Student: What is the target, and where does the binder sit on it?

Tutor: It is a MerR family transcriptional regulator from the Terrabacteria group, possibly just one domain of it. The binder, a nanobody, is modelled against a mostly helical site that mixes charged and hydrophobic side chains. All structures and binding effects here come from computation, not measurement.

Student: Here is the target sequence: MRIGEVAARAGVSVRSLRYYEEQGLLRSTRNPGGQRRYPDGAVDRVGLIQQLYASGLPSRAVREILPFADSGEVSPELLDLLVAERDRLDRRLAELQDVRDRLDRCIGEAHGQVPRDH

And here is the starting nanobody: EVQLVESGGRLVRTGGSLRLSCAASGDIRNIEIMGWFRQAPGKEREVVAEIQIQINNIWHADFVKGRFTISRDNAKNTVYLQMNSLKPEDTAVYYCAAKEQRPLRPPPYHWGQGTQVTVSS

Modelled complex:
Amino acid sequence: MRIGEVAARAGVSVRSLRYYEEQGLLRSTRNPGGQRRYPDGAVDRVGLIQQLYASGLPSRAVREILPFADSGEVSPELLDLLVAERDRLDRRLAELQDVRDRLDRCIGEAHGQVPRDH
Amino acid sequence: EVQLVESGGRLVRTGGSLRLSCAASGDIRNIEIMGWFRQAPGKEREVVAEIQIQINNIWHADFVKGRFTISRDNAKNTVYLQMNSLKPEDTAVYYCAAKEQRPLRPPPYHWGQGTQVTVSS
Repeated sequence: MRIGEVAARAGVSVRSLRYYEEQGLLRSTRNPGGQRRYPDGAVDRVGLIQQLYASGLPSRAVREILPFADSGEVSPELLDLLVAERDRLDRRLAELQDVRDRLDRCIGEAHGQVPRDH
Repeated sequence: EVQLVESGGRLVRTGGSLRLSCAASGDIRNIEIMGWFRQAPGKEREVVAEIQIQINNIWHADFVKGRFTISRDNAKNTVYLQMNSLKPEDTAVYYCAAKEQRPLRPPPYHWGQGTQVTVSS
């Protein structure tokens, strides 16, 4: 399949496909004319990559997960990786909540300094 | 379980039109993709058109572009394939297909039983 066909069927941009290749998540070959070609399973692969990103996983984690998805087996190593990435996300949520709480305090102070309308 | 029921396949003349429908029922909450495949005798099953439901992305294979149109009725969980300018090469069993959302691996398609489309000269 050509890059434009994969993009259209998977519902993503050509730029996204090139990014996935740069991240080592997706492979293509080149014909003698220099055109990128993708194997028949590429659309499914792109869909999986997008689902993993939507789950909050960084490219490094996605790259480590994809070989297990190809094998069709869920290993203790895959489970440990997923749990570690969930724990990392939990820590980031806590950090964002703290930032939000600090901003709320700033808003409250600013409200106390705004003149009231007559 | 997902159940897919196709209808609308019949004999038509070259240049004719036909509309196929596929009703999905059962545990359809996790269906991500619905679409149409076809298989001619002695050939491999090939994708004709798909809809990604959540993002409403519509795709048609190049060999049917401008002639076939996939659409969906959200209220009835039904997809349609409008087939215009039919050619003898379009003769095949047409299958409704659906994929569930699976976060760790590509899901297999669920298949209907198929509906025969025959295009005569």

Numbering runs sequentially along each chain, not by an antibody scheme. In the binder's CDR2 loop, Ile55 only grazes the target's Gly11. Does I55D make the binder stick better?

Tutor: No, predicted binding is worse, and the variant has no reliable pose. Aspartate may be costly to shield from water here, though so faint a contact explains little.

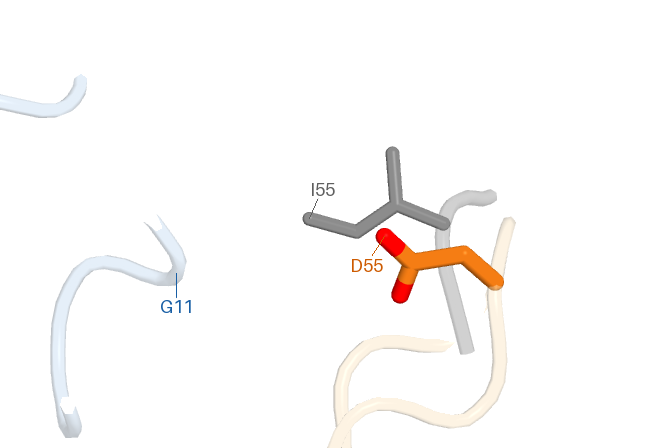
I55D beside target Gly11, with the old side chain in gray, the new one in orange and the target in blue. Only one of the repeated predictions is pictured each time, with dashes for its possible hydrogen bonds; the description keeps to bonds found in a majority of the models.

Student: Glu50, also in CDR2, forms a salt bridge with target Arg9. Is E50Q an upgrade or a downgrade?

Tutor: A predicted downgrade, with the binder's placement left uncertain. Glutamine keeps roughly the same shape but lacks the negative charge, which suggests that the charge pairing with Arg9 matters.

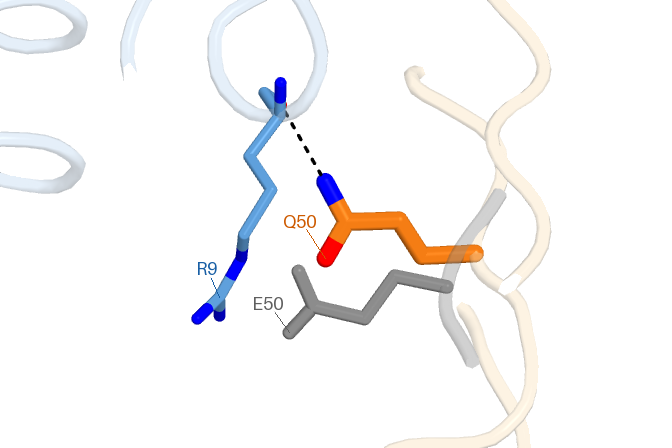
E50Q shown with target Arg9.

Student: The binder's Gln52 hydrogen-bonds to the backbone of target Ala10. Tell me what Q52W does to affinity.

Tutor: It lowers predicted affinity, and no convincing pose emerges. Tryptophan's large, rigid ring may fit poorly where CDR2 lies against the target's backbone.

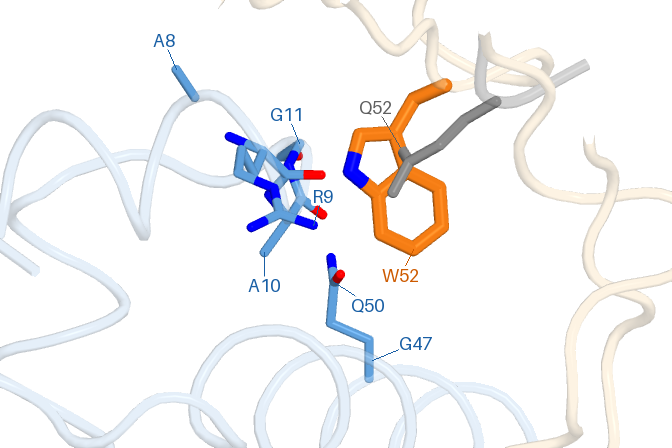
Q52W with target Ala8, Arg9, Ala10, Gly11, Gly47 and Gln50.

Student: Trp59 in CDR2 rests against target Ala8 and Arg9. If W59E were the only difference from the starting design, would binding remain the same?

Tutor: No, it would be expected to decrease. The variant has no dependable pose. Although an acid near Arg9 sounds attractive, glutamate probably cannot replace the broad packing surface of the ring.

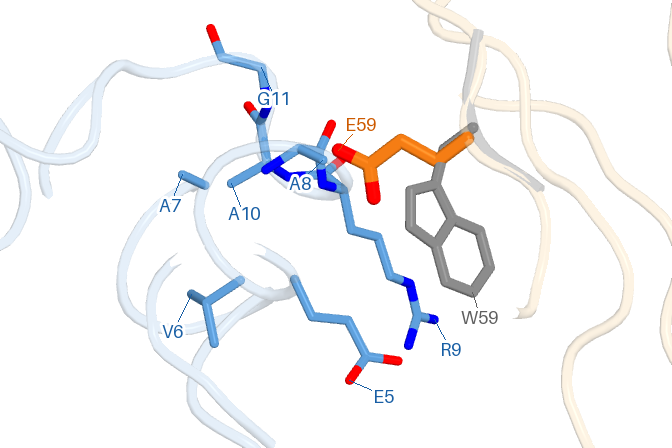
W59E overlaid on the earlier design's pose, with target residues Glu5 through Gly11.

Student: Back at the binder's Gln52, with its hydrogen bond to target Ala10, does Q52L improve binding, or is it a liability?

Tutor: It's a predicted liability, again without a clear pose. Leucine is much smaller than tryptophan, so bulk alone seems an incomplete explanation. Both put a largely hydrophobic group where a polar amide may be preferred.

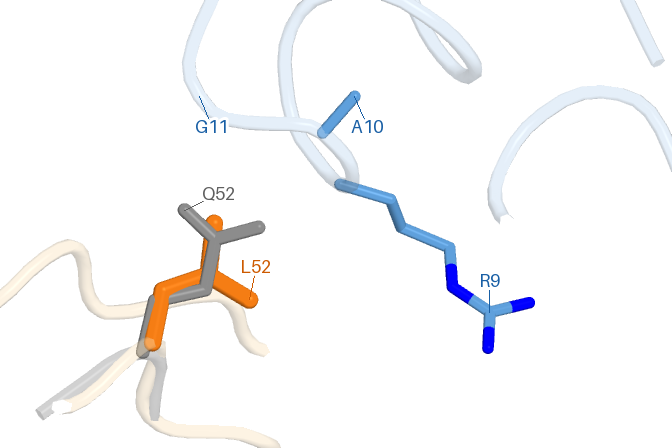
Q52L with target Arg9, Ala10 and Gly11.

Student: In the binder's CDR3 loop, Leu104 lies against target Leu82. Does L104E give a tighter hold?

Tutor: No, modelled binding gets worse, and the binder cannot be placed with confidence. Two leucines make a natural hydrophobic contact, and burying a carboxylate there is likely to be costly.

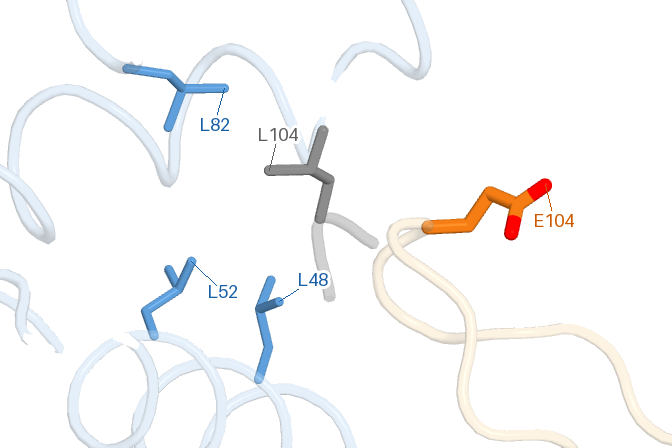
L104E overlaid on the earlier design's pose, with target Leu48, Leu52 and Leu82.

Student: Lys99 in CDR3 makes a salt bridge with target Asp44. Is the K99Y variant an upgrade or a downgrade?

Tutor: A downgrade in the predictions, with no trustworthy pose. Tyrosine can donate a hydrogen bond, but that probably cannot substitute for a positive charge opposite Asp44.

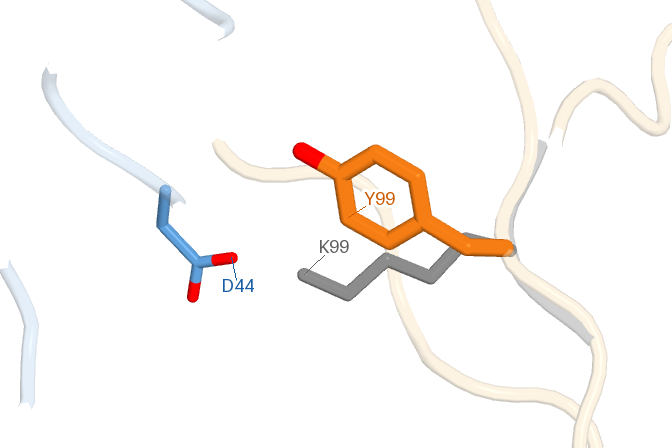
K99Y overlaid on the earlier design's pose, with target Asp44.

Student: Arg105 in CDR3 leans on target Gly72 and hydrogen-bonds to its backbone. What does R105G do to affinity?

Tutor: It lowers computed affinity and leaves the pose unresolved. Glycine removes the side chain and makes the loop more flexible, and either could contribute. The starting sequence remains the best design so far.

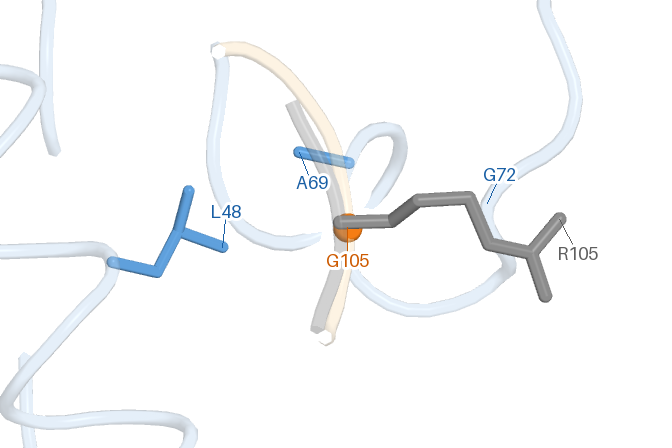
R105G with target Leu48, Ala69 and Gly72.

Student: Its neighbor Pro106 touches target Asp44. With P106Y as the only difference, would binding stay the same?

Tutor: No, it is predicted to increase, so P106Y is carried forward. Tyr106 packs against target Asp44, Arg45, Leu48 and Ala69, and hydrogen-bonds to Arg45. Its ring and polar hydroxyl seem suited to a mixed surface that proline mostly cannot reach.

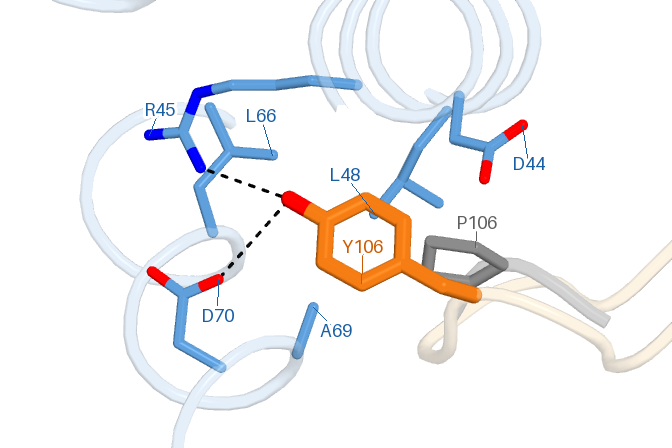
P106Y with target Asp44, Arg45, Leu48, Leu66, Ala69 and Asp70.

Student: Now that Tyr106 has that packing and the hydrogen bond to target Arg45, does Y106R improve binding, or is it a liability?

Tutor: Neither; it's about neutral in the predictions, and tyrosine stays. Arg106 packs against target Asp44 and forms a salt bridge with it. That charge pairing may make up for the lost ring contacts, giving two long side chains different ways to use this patch.

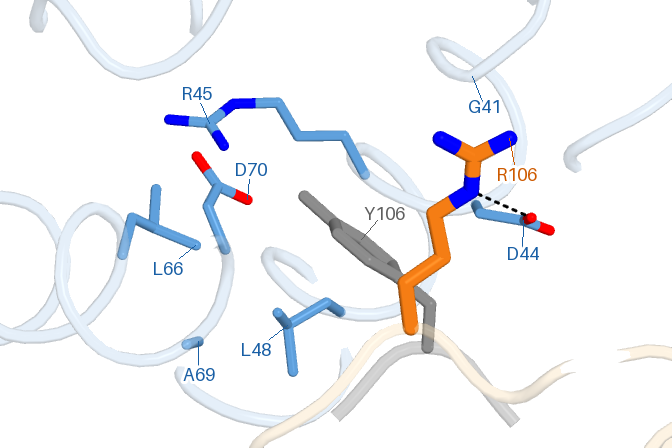
Y106R with target Gly41, Asp44, Arg45, Leu48, Leu66, Ala69 and Asp70.

Student: Arg102 in CDR3 just brushes target Leu48 and Gln51. Does R102N make the best design so far stick better?

Tutor: No, it makes predicted binding far worse, and no reliable pose remains. Such light contacts don't explain so large a loss. Arginine might support the loop's shape or contribute a useful charge.

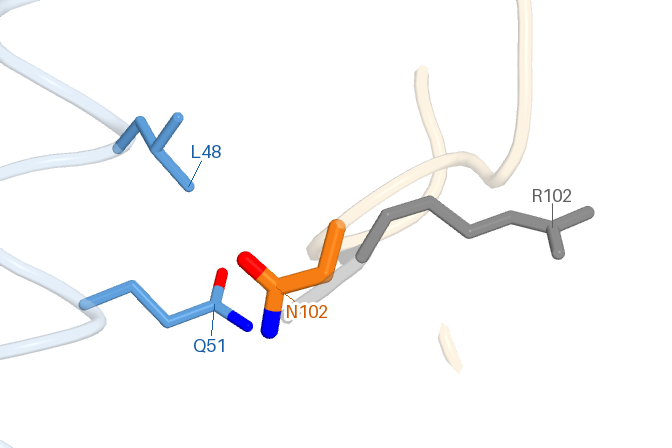
R102N overlaid on the earlier design's pose, with target Leu48 and Gln51.

Student: The binder's Lys99 still pairs with target Asp44. Is K99F an upgrade or a downgrade?

Tutor: A large predicted downgrade, with no settled pose. Like tyrosine, phenylalanine trades a flexible, positive side chain for an uncharged ring. Both results point toward the salt bridge, though a poor fit for rings could also contribute.

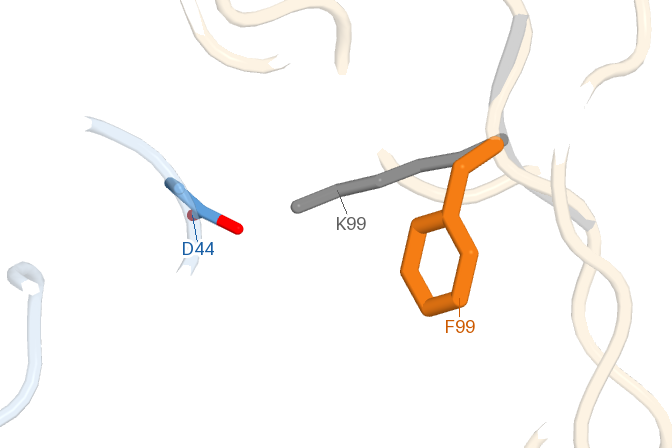
K99F overlaid on the earlier design's pose, with target Asp44.

Student: In the best design so far, the binder's Gln52 hydrogen-bonds to the backbone of target Arg9 and Ala10. Tell me what Q52N does to affinity.

Tutor: It raises predicted affinity, so Q52N is kept alongside P106Y. Asn52 has no consistent contact with the target, while the binder's Tyr106 gains packing against target Asp70. The local contacts don't explain the gain. Perhaps a shorter amide lets the binder settle better while staying polar, which would also fit the tryptophan and leucine results.

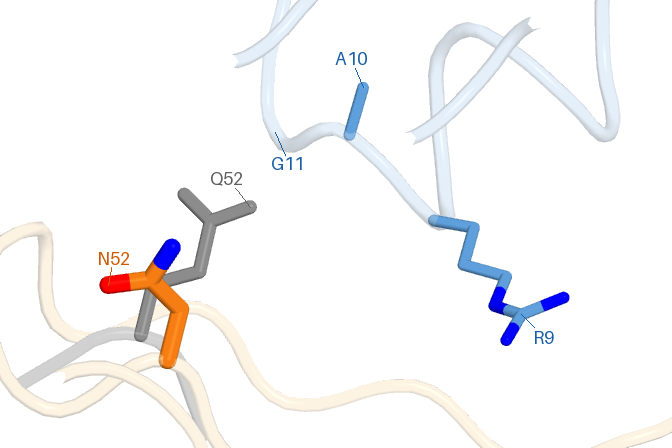
Q52N with target Arg9, Ala10 and Gly11.

Student: Pro108 in CDR3 makes no lasting contact with the target. If P108K were the only difference from the best design so far, would binding remain the same?

Tutor: No, it would be expected to increase greatly, and this mutation is kept too. Lys108 makes no persistent contact either, but the interface shifts elsewhere. The binder's Trp59 gains packing against target Glu5, its Leu104 reaches target Ile65, and its framework Asp62 no longer sits near the like-charged Glu5.

There are apparent costs as well. The binder's Lys99 comes near the positive Arg9 of the target, its Asn57 stops packing against target Gly11, and its Arg105 loses the hydrogen bond to target Gly72. Replacing a rigid proline may let CDR3 seat better overall, though that cannot be separated from the effect of adding lysine's charge.

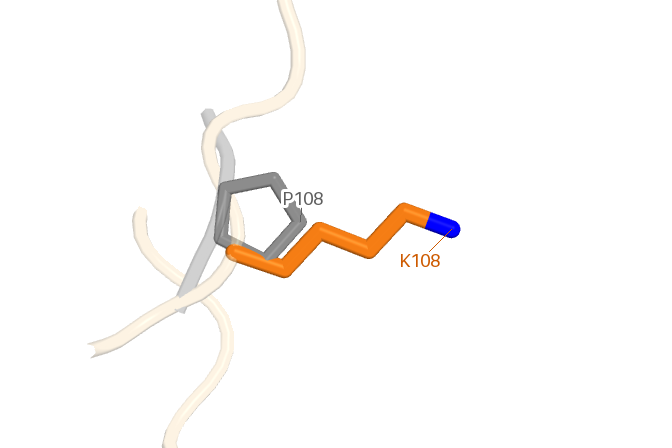
P108K, with no target residue close enough to be drawn.

Student: The binder's Tyr106 now lies against target Asp44, Arg45, Leu48, Ala69 and Asp70. It hydrogen-bonds to Arg45 and, backbone to backbone, to Ala69. Does Y106N improve binding, or is it a liability?

Tutor: It's a liability for predicted binding, so tyrosine stays. Asn106 keeps both the packing and the backbone bond with Ala69 and hydrogen-bonds to Asp70, but loses Asp44, Arg45 and Leu48. Target Glu5 also loses its contact with the binder's Trp59 and is again close to its Asp62. A small amide probably covers too little of the patch.

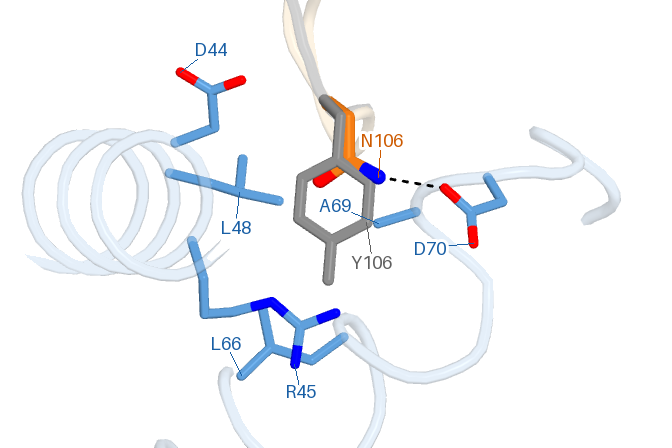
Y106N with target Asp44, Arg45, Leu48, Leu66, Ala69 and Asp70.

Student: Take the same Tyr106, with that packing and its bonds to target Arg45 and Ala69. Does restoring proline with Y106P make the binder stick better?

Tutor: No, computed binding is far worse, and tyrosine is retained. Pro106 touches only Ala69. Proline has little reach, restricts the backbone and has no backbone NH to donate, all of which may contribute to the loss.

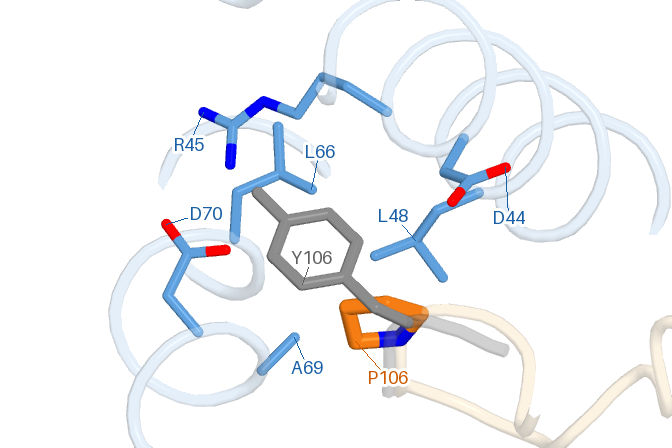
Y106P with target Asp44, Arg45, Leu48, Leu66, Ala69 and Asp70.

Student: Which design is best overall?

Tutor: The one carrying Q52N, P106Y and P108K. Its predicted binding is far better than that of the starting design, and its interface is modelled with confidence. Its sequence is: EVQLVESGGRLVRTGGSLRLSCAASGDIRNIEIMGWFRQAPGKEREVVAEINIQINNIWHADFVKGRFTISRDNAKNTVYLQMNSLKPEDTAVYYCAAKEQRPLRYPKYHWGQGTQVTVSS

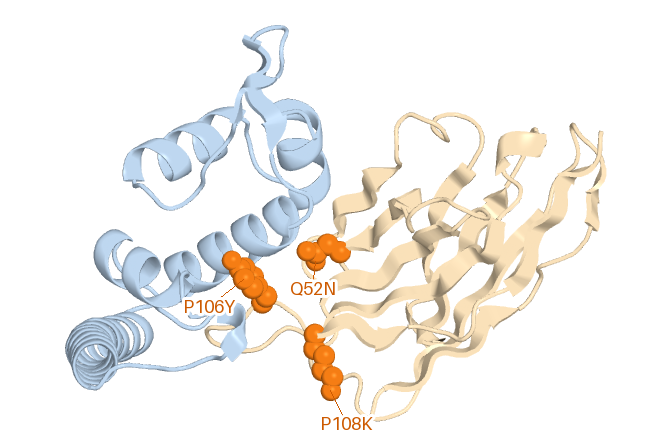
The whole final complex, with the target in pale blue, the binder in pale orange and the side chains that differ from the start as orange spheres.

Student: What does this target want from a binder?

Tutor: The predictions favor complementary charges, with binder Glu50 opposite target Arg9 and binder Lys99 opposite target Asp44. They also favor a broad aromatic side chain at binder position 59, against target Glu5, Ala8 and Arg9, and a hydrophobic one at 104, against target Ile65 and Leu82. Binder position 106 does best with a long side chain. Tyrosine spans the patch formed by target Asp44, Arg45, Leu48, Ala69 and Asp70, and arginine does about as well in the one background where it appears.

Elsewhere in the binder, they favor keeping Arg102 and Arg105, with a small polar asparagine at 52 and lysine over proline at 108, even though those last two make no steady contact. They disfavor removing the charge at 50 or 99, placing acids at 55, 59 or 104, putting large hydrophobic residues at 52, and shortening the side chains at 102, 105 or 106.